Q: One arginine of the target sits among acidic and greasy side chains from the binder. The target is a bacterial RNA 2',3'-cyclic phosphodiesterase, and the binder is a 65-residue minibinder.

Target sequence: MRIFIAIELDKEIKKALSKIQDELKTTLVDVKWVEPENIHLTLKFLGEVEENKITKISQILKALSSQSEPFTIALCELGAFPNFKYPQVVWIGVSEGKTEFLKLAELIEDSLAQLKFPKEKRGVSAHFTLGRFRSNKNTDALSEKLNTIQVPRLKQKIKSISLFKSTLTPKGPLYEKISEKSLQGKC

Starting binder: MDFRNFNKKQQELFKGLSEEEQELGFDLIFEASNGYGLEYLAKFKDAKEFKKYLEKEFKKLDKKQ

The predicted pose of the binder on its target:
């Protein structure tokens, strides 16, 4: 089964991101938009994993989450990677909790390396992808729109991390939560 | 589809895929590394292997086409 580790977003934040996607759609960019219910913050993609390893992965996640402190993230600016002329993704960033997120992602990388999961070469980014581009059609209009959209100052306390199974379908990915582990660290 | 950031091998993996199959391939890349997962394509030797992998995803859902 194909597995990843991620942080889920609250319904309020998903609704706000959906409204932002609706505004961006008015530019008629050639984008496959992420379904609001599927927007999440990926900590690590594991790829194809044998079912007999799921219990061990879950035990490792419980151990590291028990030592990791809850933290707050805040939404900030919209952007596009790698640039606005020929973008691949449109995203929204975080202004708070980025350091804590990156530390948690590194801990996951280090802990799962003992199960021979490869470490991410590029590192992880603290961004929520809103959509992926199919072409550069109308990207100038998008660039102008990104400068005018007001991102609401929404915050979410991150209290858990989750393990997901992914199945690709013609209608988009189907995500099923396997387990959720509370962040219970002290500082 | 925008293939500018794809090298020759990565573009060859998508060659001969239907539009629906290309969408599945891009969904996989997006999932693997938030749109920067081009290195994940290196696990596939050729377009035949990549297409076969995507077809397995169809079979798991018992989809009607």
């Amino acid at each position: 089964m194909r597995i990843f580790i991620a942080i889920e977003l609250d319904k309020e934040i998903k609704k706000a991101l959906s409204k932002i996607q609706d505004e961006l759609k008015t530019t008629l960019v050639d984008v496959k938009w992420v379904e609001p219910e599927n927007i999440h913050l990926t900590l690590k993609f594991l790829g194809e994993v044998e079912e007999n390893k799921i219990t061990k992965i879950s035990q490792i996640l419980k151990a590291l989450s028990s030592q990791s402190e809850p933290f707050t993230i805040a939404l900030c600016e919209l952007g596009a990677f790698p640039n606005f002329k020929y973008p691949q993704v449109v995203w929204i960033g975080v202004s708070e909790g980025k350091t804590e997120f990156l530390k948690l992602a590194e801990l996951i990388e280090d802990s799962l390396a003992q199960l021979k999961f490869p470490k991410e070469k590029r590192g992880v980014s603290a961004h929520f992808t809103l959509g992926r581009f199919r072409s550069n059609k109308n990207t100038d209009a998008l660039s102008e729109k990104l400068n005018t959209i007001q991102v609401p100052r929404l915050k979410q306390k991150i209290k858990s991390i989750s393990l997901f199974k992914s199945t690709l379908t013609p209608k988009g990915p189907l995500y099923e939560k396997i387990s959720e582990k509370s962040l219970q660290g002290k500082c | 589809m925008d293939f500018r950031n794809f090298n020759k091998k990565q573009q060859e993996l998508f060659k001969g895929l239907s539009e629906e199959e290309q969408e599945l391939g891009f969904d996989l890349i997006f999932e693997a590394s938030n749109g920067y997962g081009l290195e994940y394509l290196a696990k596939f030797k050729d377009a035949k292997e990549f297409k076969k992998y995507l077809e397995k995803e169809f079979k798991k859902l018992d989809k009607k086409q």

How do they fit together?

A: That arginine, target Arg2, forms salt bridges with binder Glu31 and Glu57. Binder helix 2 runs across the target's strands, flanked by contacts from helices 3 and 4. All structures and effects on binding here are computed predictions, not laboratory measurements. Each variant is compared with the parent, the best design up to that point.

Q: What does Leu28→Gly + Tyr36→Phe do to the binder?

A: Leu28, in helix 2, rests against target Arg2 and Leu168, and Tyr36, in helix 3, against target Phe81 and Arg122. The variant ranks lower, with no reliable binding geometry. Glycine removes a packing side chain and tends to loosen helices, but the lost tyrosine hydroxyl could also matter.

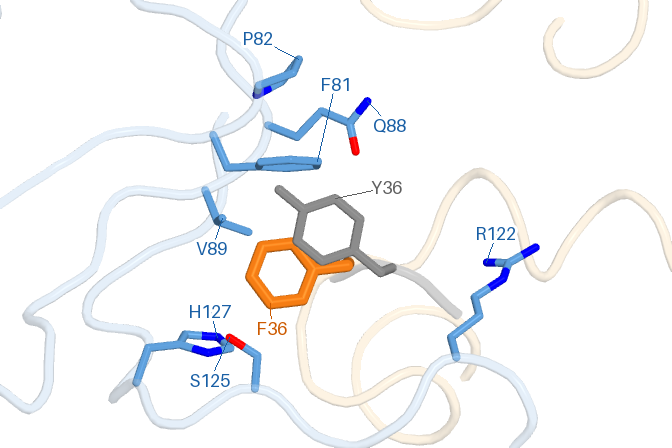
Tyr36→Phe near target Phe81 and Arg122, with the old side chain gray, the new one orange and target residues blue. Dashes in these pictures mark polar contacts in a single prediction; a bond that most other predictions lack is treated as absent in the text.

Q: And Ala32→Glu + Tyr36→His + Lys43→Asp?

A: Besides Tyr36, this changes Ala32, which lies against target Phe45, and Lys43, which grazes target Glu48. It ranks lower, and its placement is uncertain. Acids may be unwelcome beside an aromatic ring or another acid, though the effects cannot be separated.

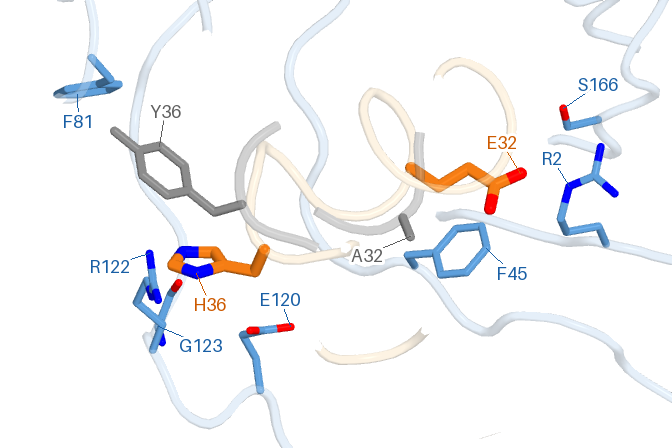
Ala32→Glu + Tyr36→His, overlaid on the parent's pose near target Phe45, Phe81 and Arg122.

Q: What about Tyr36→Glu alone?

A: This removes the ring that meets target Phe81 and Arg122. Predicted binding is weaker, and no clear pose emerges. This parent may depend on the ring's packing.

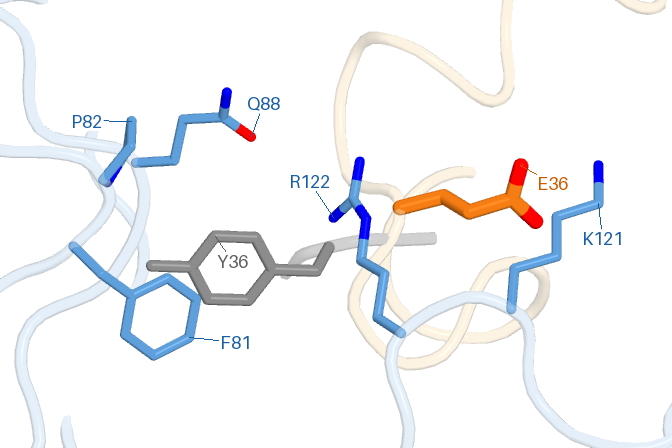
Tyr36→Glu with target Phe81 and Arg122.

Q: How does Leu38→Asn fare?

A: Leu38, in helix 3, only brushes target Gln88. The ranking is essentially unchanged, so the parent stays. Asn38 has no lasting target contact, and small gains and losses appear elsewhere. The position seems peripheral.

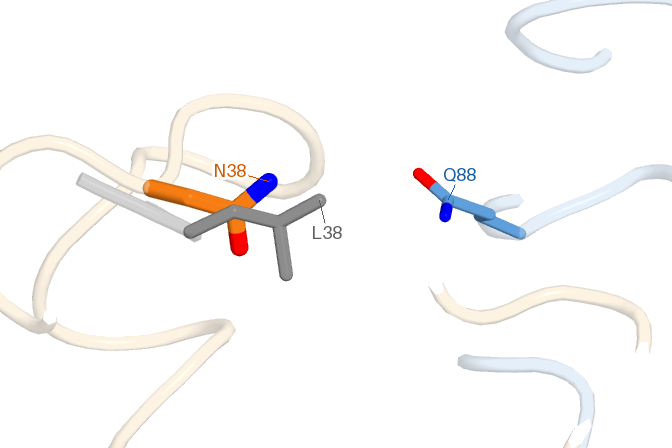
Leu38→Asn beside target Gln88.

Q: What happens with Glu57→Arg?

A: Glu57, in helix 4, pairs with target Arg2, packs against target Leu168 and hydrogen-bonds to its backbone. It also lies near the like charge of target Glu48. The variant ranks far lower and cannot be placed with confidence. The likely cause is a positive charge facing Arg2 where a salt bridge belongs.

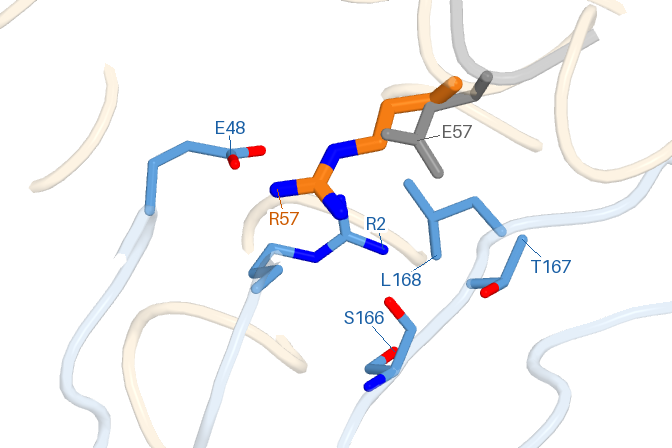
Glu57→Arg, overlaid on the parent's pose near target Arg2, Glu48 and Leu168.

Q: And Asp27→Glu + Glu57→Ile?

A: Asp27, in helix 2, forms salt bridges with target Lys32 and Arg132, while Glu57 holds target Arg2 and Leu168. This pair is predicted to bind more weakly. Glu27 keeps both bridges and reaches target Gly172, but Ile57 retains only the Leu168 packing. Binder Glu23 and Leu28 also lose contacts. The missing polar bonds at 57 are a plausible cause, though neither replacement is isolated.

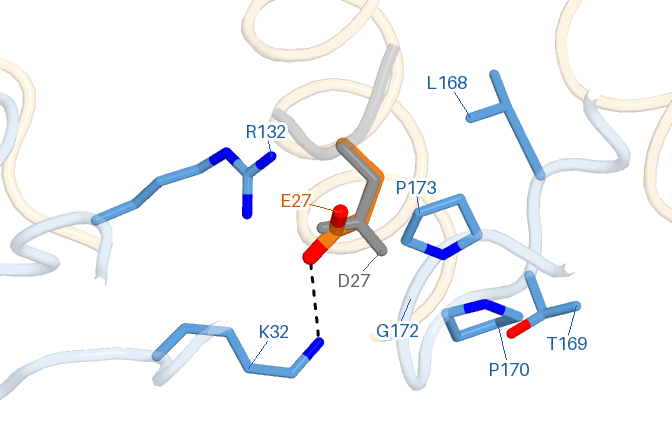
Asp27→Glu with target Lys32, Arg132 and Gly172.

Q: What comes of Phe26→His + Ala32→Gln?

A: Both sit in helix 2, Phe26 against target Arg132 and Ala32 against target Phe45. The result ranks lower, without a dependable pose. Histidine offers less greasy surface, and glutamine may crowd a space that suits alanine.

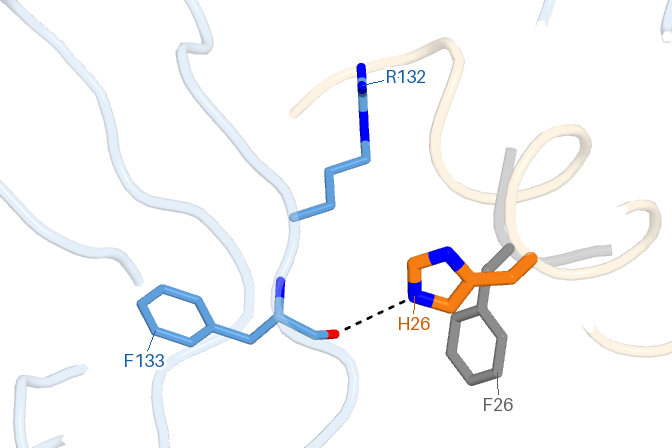
Phe26→His beside target Arg132 and Phe133.

Q: What about Leu24→Met?

A: Leu24, in helix 2, touches target Leu168 and Thr169. The variant ranks higher and becomes the parent. Met24 keeps those neighbors and adds target Pro170, so its longer, flexible side chain probably covers this nonpolar patch more fully.

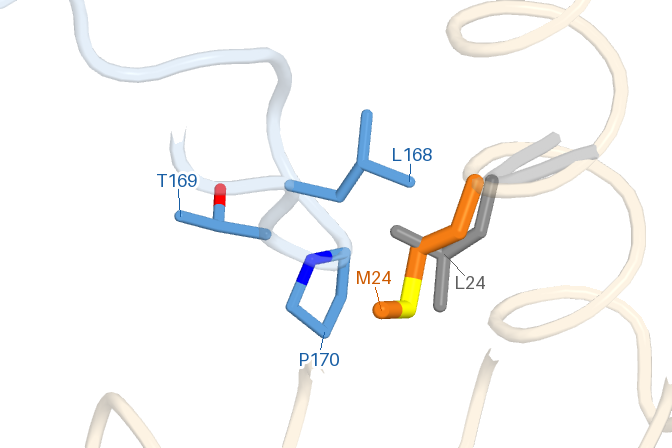
Leu24→Met with target Leu168, Thr169 and Pro170.

Q: And Leu28→Thr?

A: Leu28 lies against target Arg2 and Leu168. Predicted binding is much weaker, and the docking is uncertain. Threonine is shorter, more polar and branched next to the backbone, so it probably fills this space poorly and suits the helix less.

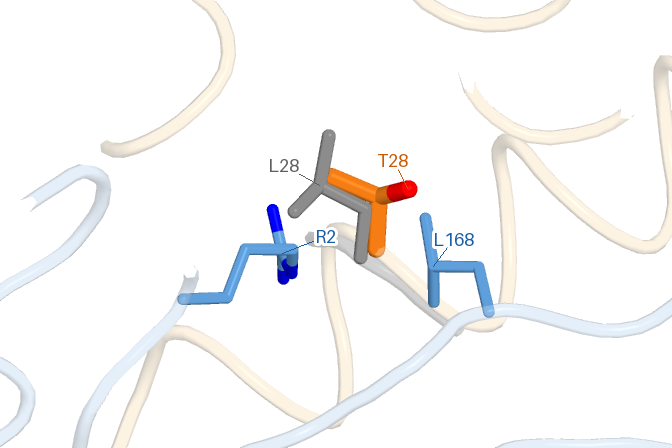
Leu28→Thr between target Arg2 and Leu168.

Q: How about Asp2→Asn + Lys64→Leu?

A: Asp2, in the binder's opening loop, shares a backbone hydrogen bond with target Arg134. Lys64, in helix 4, has no stable target contact. The pair ranks higher, and both are carried forward. Asn2 keeps the backbone bond, and Leu64 just reaches target Leu174. Such small contact changes do not really explain the gain.

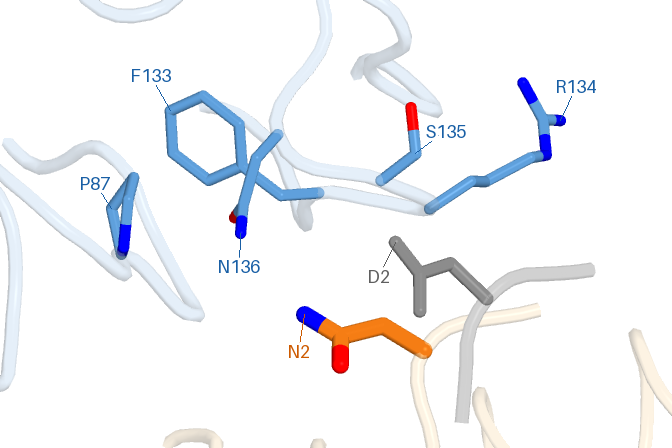
Asp2→Asn near target Arg134 and Asn136.

Q: What does Tyr36→Glu do in this parent?

A: Here Tyr36 packs against target Phe81 alone. The variant ranks about level and is not kept. Glu36 forms a salt bridge with target Arg122, which may offset the lost ring. The same replacement ranks lower in the starting design, so its cost appears to depend on the rest of the binder.

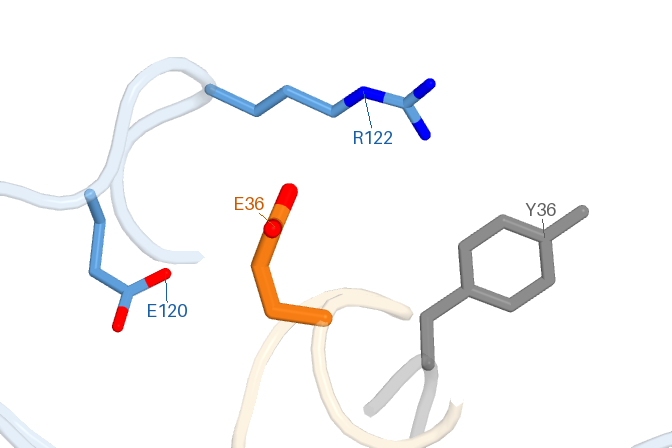
Tyr36→Glu near target Glu120 and Arg122, with the parent overlaid on the new pose.

Q: And Phe30→Met + Asn34→Lys + Tyr36→Ala?

A: Phe30, in helix 2, contacts target Gln88, Val89 and Arg132. Asn34, in the following loop, lightly touches target Thr42, His127, Thr129 and their neighbors, and Tyr36 meets target Phe81. The variant ranks far lower, with no settled pose. Lysine may fit badly on this arginine-rich face, but two aromatic rings disappear as well.

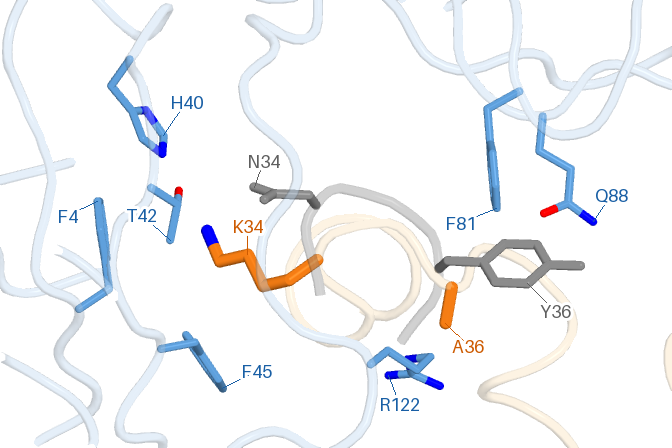
Asn34→Lys + Tyr36→Ala near target Thr42, Phe81 and Arg122.

Q: What about Glu20→Trp + Asn34→Tyr + Tyr53→Lys?

A: Glu20 lies against target Pro170, Asn34 sits near target His127, and Tyr53, in helix 4, hydrogen-bonds to target Arg2 and Glu48. This combination is predicted to bind far more weakly, and its position is unresolved. Crowding by the new rings or a positive charge near Arg2 could be responsible.

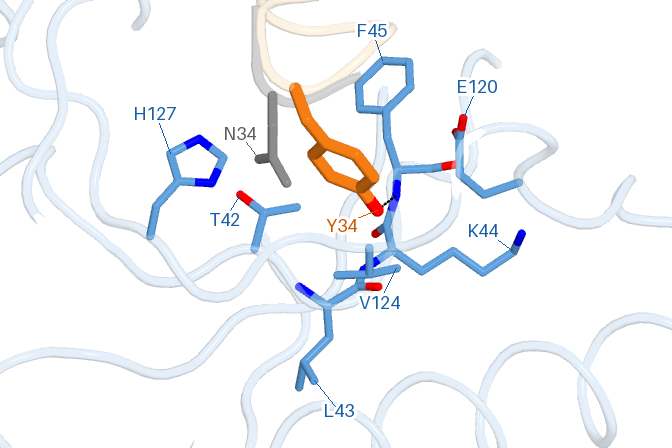
Asn34→Tyr near target Thr42, Phe45 and His127.

Q: And Asn34→Asp?

A: Asn34 makes only glancing contacts, including target His127 and Thr129. The variant ranks lower. Asp34 actually gains hydrogen bonds to both, so the contacts do not account for the drop. Perhaps partly burying a charge costs more than those bonds repay.

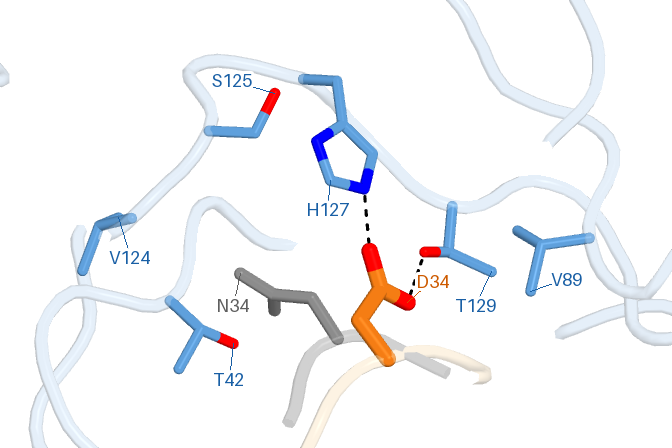
Asn34→Asp with target His127 and Thr129.

Q: How does Asp27→Asn + Leu28→Ile fare?

A: Asp27 bridges target Lys32 and Arg132 and touches target Pro173, while Leu28 meets target Arg2 and Leu168. The pair ranks far lower, and no trustworthy pose is found. Sizes hardly change, but asparagine lacks the charge for salt bridges, and isoleucine branches near the backbone as threonine does. Either could contribute.

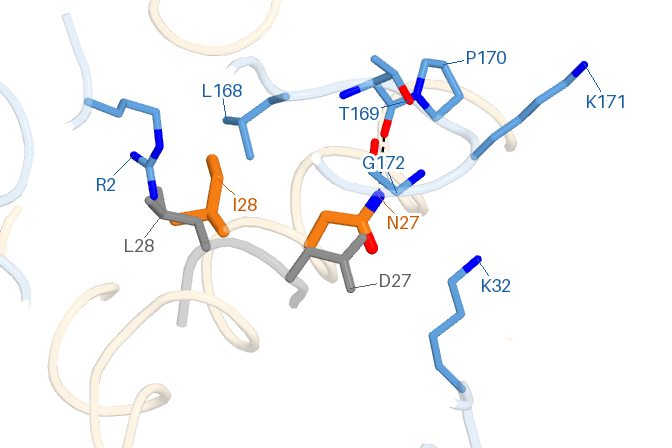
Asp27→Asn + Leu28→Ile near target Arg2, Lys32 and Leu168.

Q: What happens with Phe30→Gln + Phe58→Met + Leu61→Gly?

A: Phe30 contacts target Gln88, Val89 and Arg132. In helix 4, Phe58 touches target Pro170, and Leu61 touches target Thr169. The variant is predicted to bind more tightly and becomes the parent. Gln30 keeps only Arg132, Met58 keeps Pro170, and Gly61 skims the target. Binder Leu64 now packs against target Thr167, Leu174 and Glu176, while binder Lys60 loses its packing on Thr167. Less bulk may let the end of helix 4 settle closer, but no single replacement can be credited.

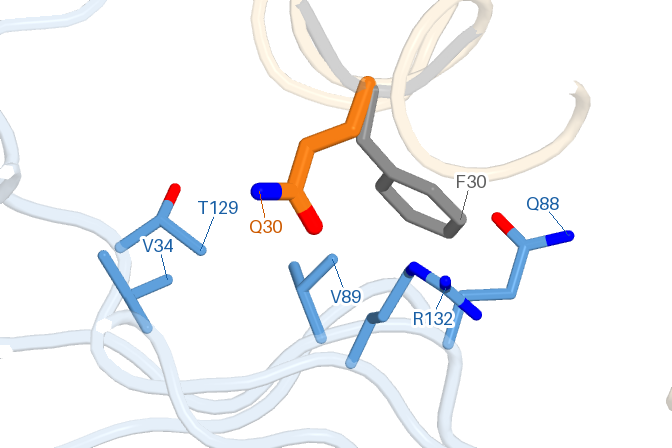
Phe30→Gln near target Gln88, Val89 and Arg132.

Q: What does Glu57→Arg do in this parent?

A: Glu57 still holds target Arg2 and Leu168, close to target Glu48. The variant ranks far lower. Arg57 forms a salt bridge with Glu48 but gives up Arg2 and Leu168, and binder Leu28 also loses Arg2. The new charge pair apparently cannot make up for the network it displaces.

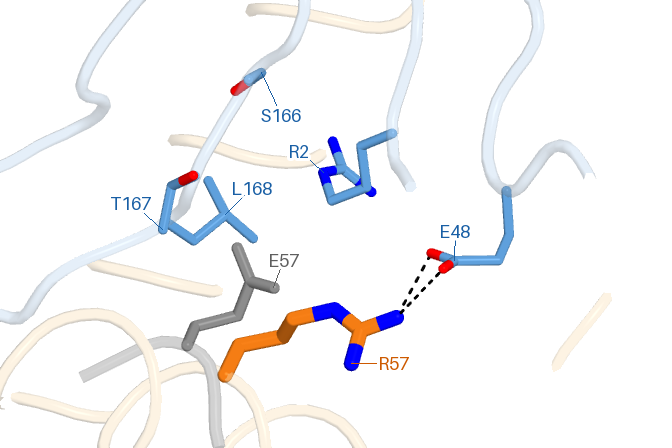
Glu57→Arg with target Arg2, Glu48 and Leu168.

Q: And Met24→Gln + Asp27→Ser + Lys60→Val?

A: Met24 covers target Leu168, Thr169 and Pro170, Asp27 pairs with target Lys32 and Arg132, and Lys60 grazes target Thr167. Predicted binding is far weaker, with no well-defined pose. Losing nonpolar packing and salt bridges together is a likely reason, though their shares are unknown.

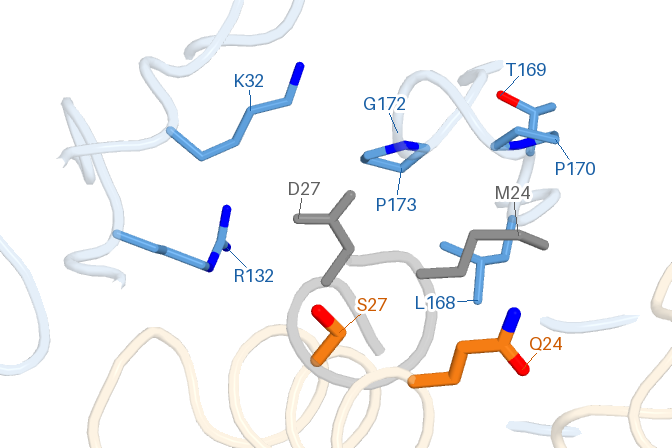
Asp27→Ser + Met24→Gln near target Lys32, Arg132 and Leu168.

Q: Which design comes out best overall?

A: The one carrying Asp2→Asn + Leu24→Met + Phe30→Gln + Phe58→Met + Leu61→Gly + Lys64→Leu. It ranks far higher than the start, and its interface is predicted with confidence.

Final binder: MNFRNFNKKQQELFKGLSEEEQEMGFDLIQEASNGYGLEYLAKFKDAKEFKKYLEKEMKKGDKLQ

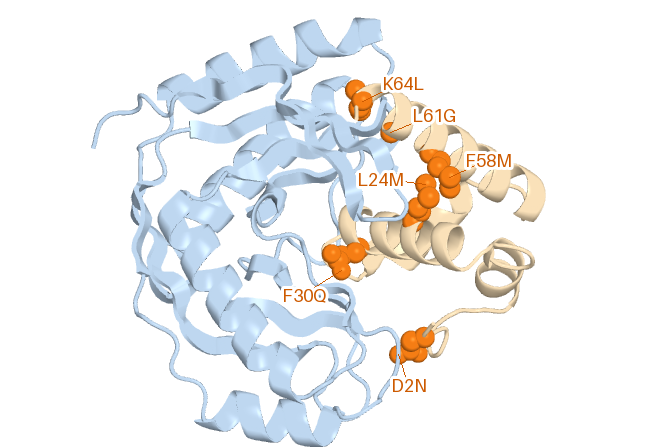
The final complex, with the target pale blue, the binder pale orange and side chains that differ from the start as orange spheres.

Q: What does this target want from a binder?

A: The predictions favor acids facing its basic residues: binder Glu31 and Glu57 at target Arg2, binder Asp27 at target Lys32 and Arg132, and binder Glu23 at target Arg132 and Arg134. The evidence is firmest for Glu57, while Glu23 and Glu31 are supported only by their contacts.

They also favor nonpolar packing along the target's stretch from Thr167 to Leu174, with binder Met24 and Leu28 most clearly supported. Met58, Gly61 and Leu64 fit there too, but each arrives with other replacements. The best design keeps the binder's small Ala32 against target Phe45, a neutral Asn34 in the loop, and aromatic rings at 26, 36 and 53. Binder position 38 appears tolerant, position 30 need not be aromatic, and position 36 accepts glutamate in one parent but not another.

The predictions argue against a positive charge at binder position 57, threonine at 28 and aspartate at 34. Less directly, they discourage removing the charge at 27 or enlarging 32. A new hydrogen bond or salt bridge is not enough by itself, especially when it displaces the contacts around target Arg2.